Researcher: How does an antibody grip a surface where hydrophobic side chains lie among charged ones? The target is bacterial ribosomal protein uL22: MTATAALRHLRMSPRKLRPLCNEVRGKKVGDAVSFLMACRRKAAVPLLKLVRSAVANADRKGGVDVDNLYIRELLCDQGVTMKRWLTRAKGSASPILKRSSHLKVVLDEFTQ

The starting Fv, heavy and light chains, is: VH: QVQLVESGGGVVQPGRSLRLSCAASGFTFSDKAMHWVRQAPGKGLEWVAIIKKSSKFKYYADSVKGRFTISRDNSKNTLHLQMNSLRAEDTAIYYCARTNPDELLLLLSYAMDVWGQGTTVTVSS VL: QSVLTQPPSVSEAPRQRVTISCSGSSSNIDRNTVNWYQQFPGKAPKLLIYYDNQRPSGVSDRFSGSKSGTSASLAISGLQSEDEAYYYCAAWDRDLRVVVFGGGTKLTVL

Co-folded model of the target and the binder:
């Protein structure tokens, strides 16, 4: 049985998220949660929220021991980059890039 | 009010069996993981077993594996511990306890927020 | 004996602060959250601290928990005579796949 969760349009660049994704991918959920709870980097907050959401989804389906779940997939894709224009003196404009990310986690049962 | 009440303790000879029960009230029993924890006279707490929301997920301390079986009846809001091949070192007060249910990640911490009053098991010749 | 090590007893005067230590390992305290229980003689244990430092509803803010590496501490400030009890730390142990308890600490308020 699999369970999933996603966070779309997260206002954080993939470069801050991917190192943590790589650290927890493939781990049992308990190990991943412990790592993310101890981690002081800002990117740990949305990742922890994502994993907790997937665990809640697995629990709602029933018939699964959440201690036997592991992170089968953890995808961090670049989302839409929003451009904003600041008007400067003398009529010029400077773009401001607001990067975003999409996160998706897939949990699966380890003892299958 | 939230309450757990243990029963079924008694005095038995080594090698005999006992079955403990724990009656739960005041909460949705089927949503919770349940534990047995014991305390020998004058000693500290020793975790015995857990049964998860699905009755097929059960885990035991090494000292009781193969001898004790934890079970639950969600229709009657009861938790059980079948204790076979009892030994003198099994002499203790046995508590049932509930894991705090509302945060799934709390199950990974195994925090026991409600305890019963305990039932005494004495194994002696 | 106990997987987690606690001092057998601590004592301190009223209104003072006391700490109770809990020493474990990388398989339990370091990787997992620590829970603390209070037990009065003849009574069932009561959850005092969970998730290292969180208090359940109804627990005084005089109680606080902390964790560093493989060690955890329970601090009690403003000691009162009704704080005399046994205190146990507990954590999940990933290697043993069981809940492990400390041996308990008897607190005496002088």

Modeller: It has to cover the greasy parts while giving nearby charges partners. At the start, heavy CDR-H3 leucines meet a helical patch around target V33 and V55, while CDR-H2 faces target D59 and the loop carrying D65 and D67. Numbering is sequential along each chain. All structures and outcomes here are computed, not measured in an assay.

Researcher: What happens with heavy S54N and light R94Q?

Modeller: Predicted affinity decreases. Light R94, in CDR-L3, lies against target G30 and forms a salt bridge with D31, whereas heavy S54 has no stable contact. Glutamine lacks that charge, a plausible cost, but the mutant's pose is too uncertain to tell.

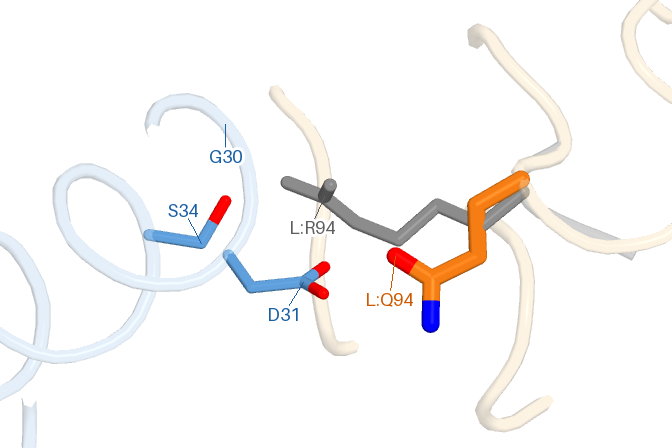
Light R94Q is overlaid on the baseline pose near target G30, D31 and S34, with the old side chain gray, the new one orange and the target blue. Only one of the repeated predictions is pictured each time, with dashes for its possible hydrogen bonds; the description keeps to bonds found in a majority of the models.

Researcher: And heavy L105K with light R31K?

Modeller: This mutant is predicted to bind worse. Heavy L105 nestles among target V33, L48, R52 and V55, while light R31, in CDR-L1, makes a backbone hydrogen bond with target S34. Lysine probably suits that largely hydrophobic patch poorly, though no reliable pose emerges.

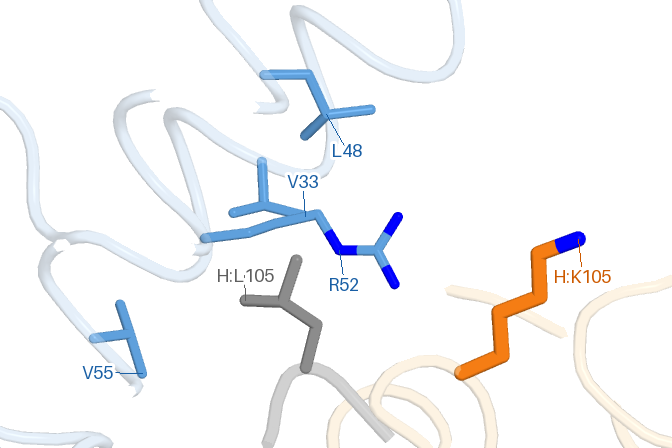
Heavy L105K is overlaid on the baseline pose beside target V33, L48, R52 and V55.

Researcher: What about heavy K53R and F57M, in CDR-H2?

Modeller: The modelled interface deteriorates. Heavy K53 pairs with target D59, and heavy F57 covers target G63, V64 and D65. Arginine keeps the charge and methionine the hydrophobicity, so shape may matter, but the mutant cannot be placed with confidence.

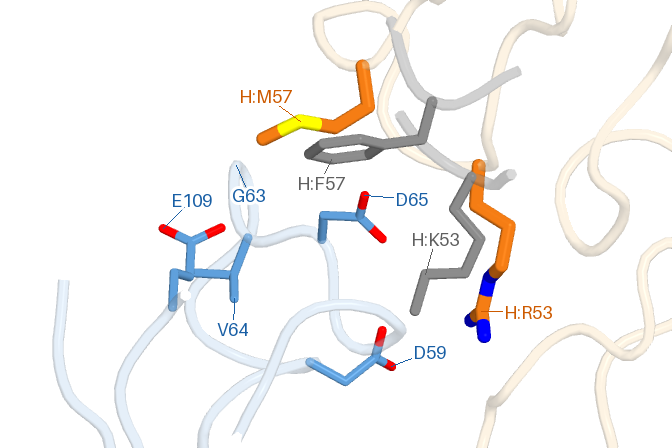
Heavy K53R and F57M appear with target D59, G63, V64 and D65.

Researcher: How do heavy E103D and light D52N fare?

Modeller: Predicted affinity increases greatly, making this the baseline. Neither position, in CDR-H3 and CDR-L2 respectively, holds a steady contact before or after, so the effect seems indirect. The pose shifts, and heavy L105 leaves target V33 and R52. CDR-L3 engages further: light W92 hydrogen-bonds to target D67, light D95 pairs with target K28, and light R97 with target D65.

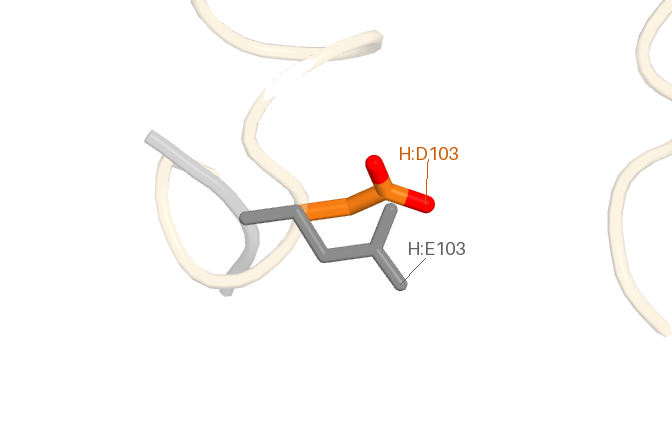
Heavy E103D is shown with no target residue close enough to draw.

Researcher: What do heavy S54G and L107T do?

Modeller: They are predicted to be very harmful. Heavy S54 grazes target G63 and heavy L107 rests on target V66; neither replacement keeps its contact. The bridge from light R97 to target D65 also goes. Threonine may be too short and polar to cover the valine.

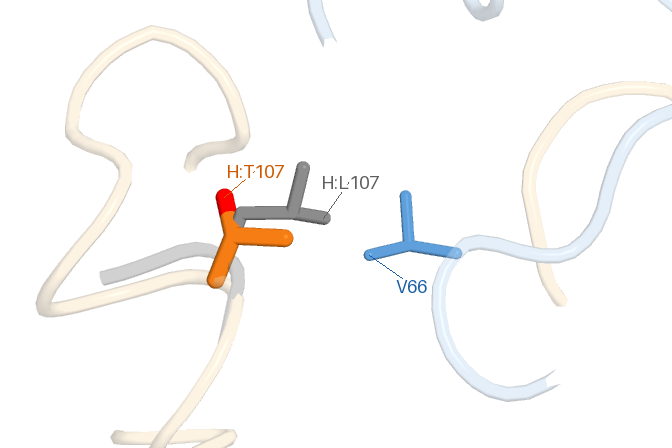
Heavy L107T is shown beside target V66.

Researcher: And heavy L107F with L108F?

Modeller: The modelled interface deteriorates sharply. Heavy F107 still meets target V66, while heavy 108 trades target V33 for V29, G30 and V55. However, light W92, D95 and R97 lose their bonds to target D67, K28 and D65. The bulkier rings may nudge CDR-L3 out of reach.

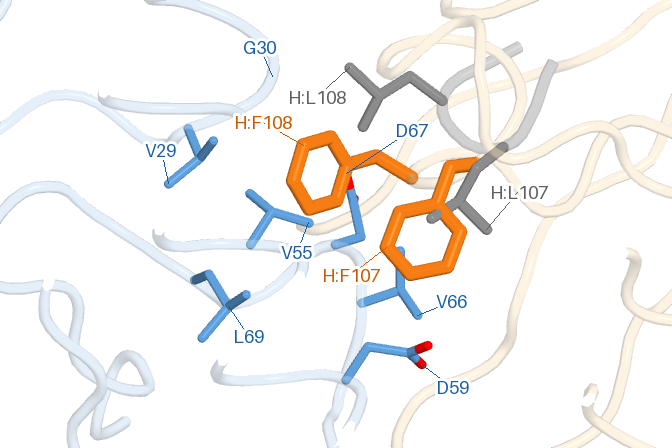
Heavy L107F and L108F appear with target V29, G30, V55 and V66.

Researcher: What of heavy S54R and light Y51T?

Modeller: This pair is predicted to bind far worse. Heavy R54 reaches target G62, where serine brushed G63. Light 51, in CDR-L2, swaps a hydrogen bond to target S34 for contact with M37. Light W92 and D95 also release target D67 and K28, which may outweigh the gains.

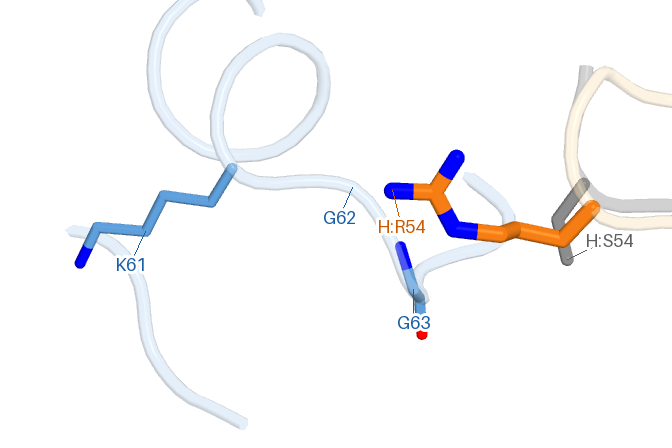
Heavy S54R is shown near target K61, G62 and G63.

Researcher: And heavy K52R with light Y51L?

Modeller: Predicted affinity decreases steeply. Heavy K52 bridges both target D65 and D67, but arginine keeps only D65. Light L51, having no hydroxyl, gives up target S34 and touches G30. The pose moves, heavy F57 slips off target V64 and D65, and heavy Y59 loses its hydrogen bond to D65. Lysine may fit this acidic pair better, though either mutation could drive the shift.

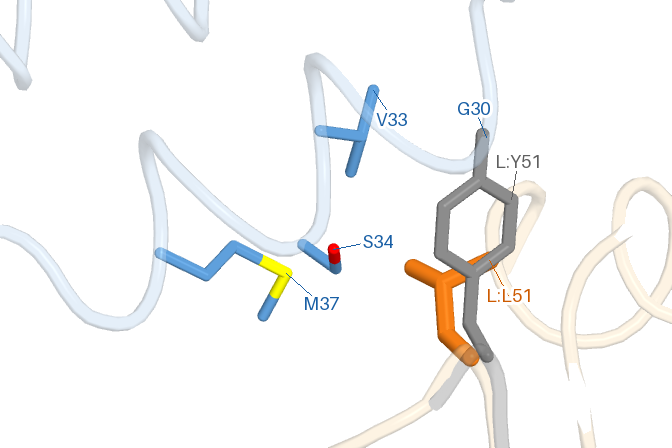
Light Y51L appears near target G30, V33, S34 and M37, with the old binder overlaid on the new pose.

Researcher: How about heavy L104D and light Y51E?

Modeller: The mutant is predicted to bind much worse. In the baseline, heavy L104 covers target V33, R52 and V55. Aspartate holds none of them, even the arginine, and light E51 loses target S34. The pose shifts too. Burying a carboxylate against valines is costly, which may contribute.

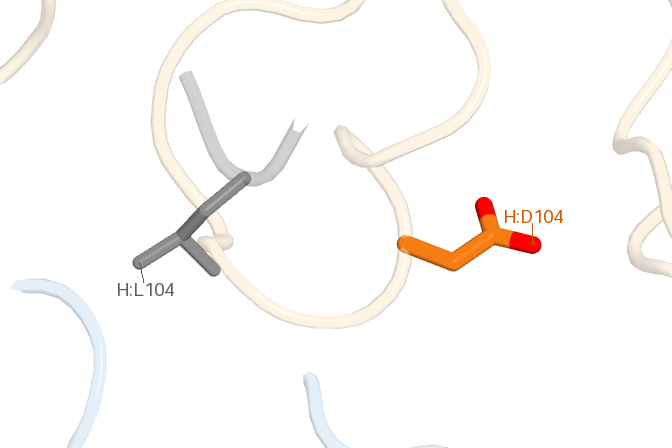
Heavy L104D is shown with the old binder overlaid on the new pose and no target residue close enough to draw.

Researcher: What comes of heavy L104F and light N28Y?

Modeller: The modelled interface improves, and both mutations enter the baseline. Heavy F104 keeps target V33, R52 and V55 and adds V51, while heavy K56 picks up target G63. Light 28, in CDR-L1, has no stable contact either way. Fuller coverage of the hydrophobic patch is the likelier explanation, though the ring is never tested alone.

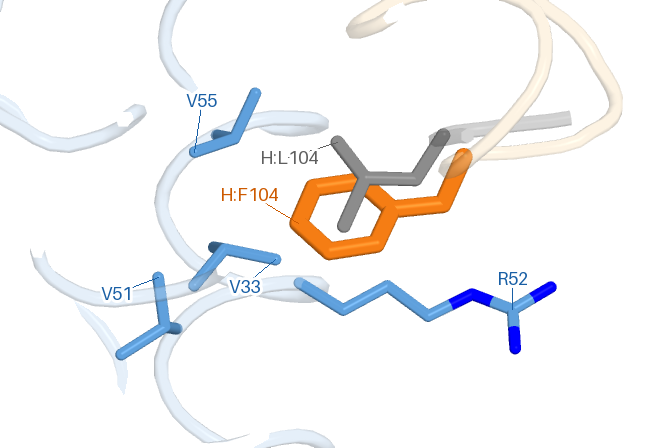
Heavy L104F is shown against target V33, V51, R52 and V55.

Researcher: And heavy L106A with light L96R?

Modeller: They are predicted to be helpful, so both carry forward. Neither CDR3 position steadily touches the target before or after, and heavy K56 lets go of target G63. The contacts do not explain the gain.

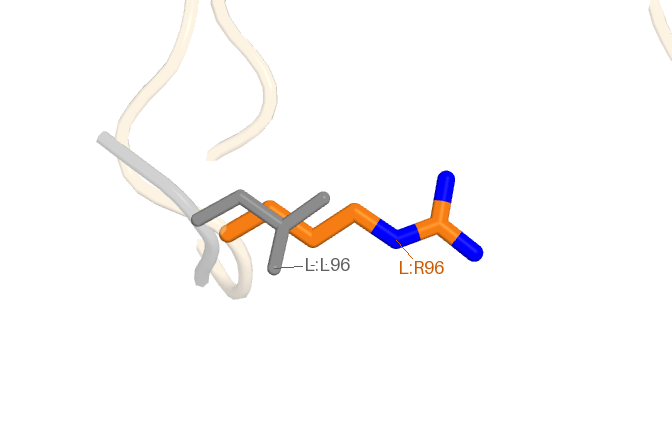
Light L96R is shown with no target residue within drawing range.

Researcher: What about heavy K53H and Y110H?

Modeller: Predicted affinity is about unchanged, and the baseline stays. Heavy H53 replaces the salt bridge to target D59 with hydrogen bonds to its side chain and backbone. Heavy H110, in CDR-H3, keeps tyrosine's hydrogen bond to target D67 but not its packing. Light R31 loses a bridge to target D31, and light W92 and R97 lose hydrogen bonds to D67. Histidine's hydrogen bonding may be enough at both heavy positions.

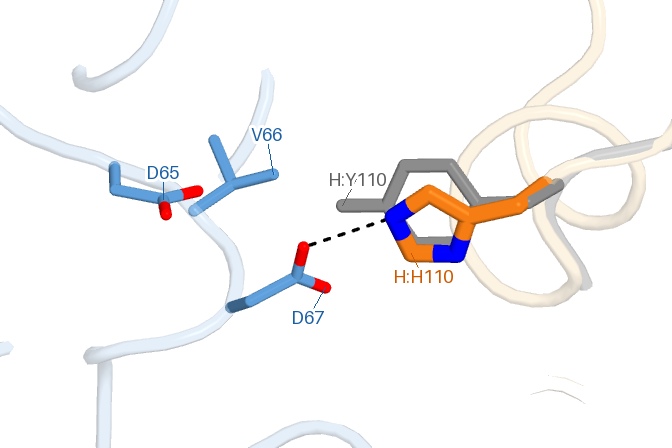
Heavy Y110H is shown beside target D65, V66 and D67.

Researcher: And heavy L105I with light Y51T?

Modeller: The modelled interface deteriorates. Heavy L105 and light Y51 both lean on target M37 in this baseline, and neither replacement does. Leaving the methionine uncovered probably costs more than light R31 gains by bonding to target S34 and moving away from the like-charged K28.

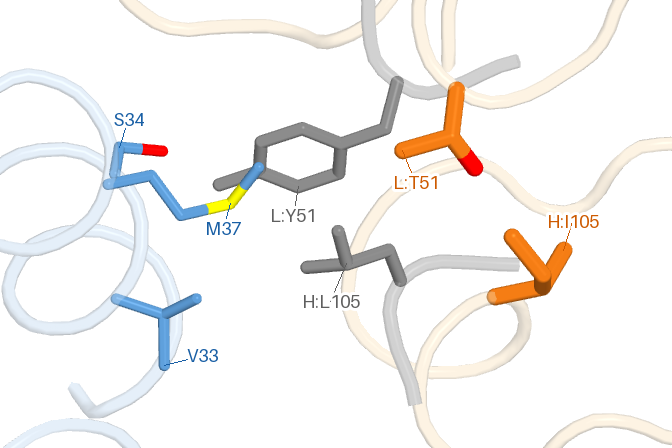
Heavy L105I and light Y51T appear with target V33, S34 and M37.

Researcher: What do light I29L and R96L do?

Modeller: They are predicted to be harmless, with no clear gain, so the baseline stands. Neither position holds a target contact in either form, although heavy K56 regains target G63. Since this restores leucine at light 96, the arginine there seems dispensable, unless light I29L compensates.

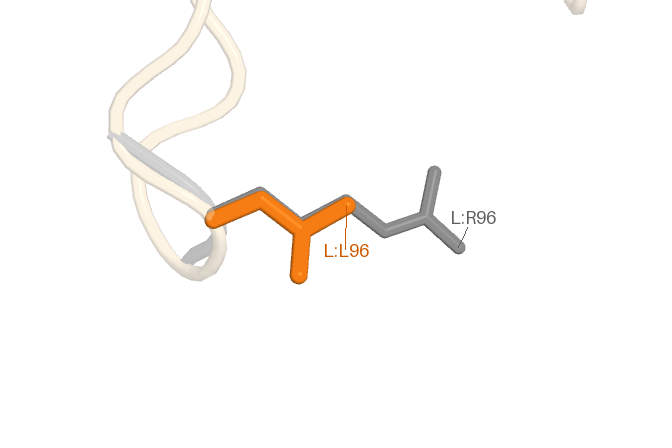
Light R96L is shown with no target residue near enough to include.

Researcher: Which design is best overall?

Modeller: The one with heavy E103D, L104F and L106A and light N28Y, D52N and L96R. Its modelled interface is confident, and it is predicted to bind far better than the start: VH: QVQLVESGGGVVQPGRSLRLSCAASGFTFSDKAMHWVRQAPGKGLEWVAIIKKSSKFKYYADSVKGRFTISRDNSKNTLHLQMNSLRAEDTAIYYCARTNPDDFLALLSYAMDVWGQGTTVTVSS VL: QSVLTQPPSVSEAPRQRVTISCSGSSSYIDRNTVNWYQQFPGKAPKLLIYYNNQRPSGVSDRFSGSKSGTSASLAISGLQSEDEAYYYCAAWDRDRRVVVFGGGTKLTVL

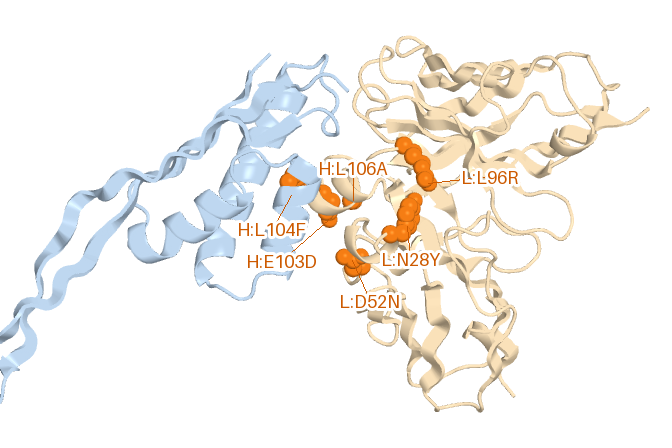
The final complex has the target in pale blue, the binder in pale orange and the changed side chains as orange spheres.

Researcher: So what does this target want from a binder?

Modeller: The predictions favor a hydrophobic centre with polar partners around it. Heavy F104 and L108 cover target V33, V55 and V66, while heavy L105 and light Y51 cover M37. Target D65 and D67 take positive charge from heavy K52 and light R97, and hydrogen bonds from heavy Y59, heavy Y110 and light W92. Heavy F57 lies along that loop. Light R31 and R94 pair with target D31, and heavy K53 with D59, though histidine appears tolerated at heavy 53 and 110.

Mutations come in pairs, so individual blame is uncertain. Still, the predictions argue against charge at heavy 104 or 105, phenylalanines at both heavy 107 and 108, replacing light Y51, and changes that loosen the hold of CDR-H2 or CDR-L3 on the acidic loop.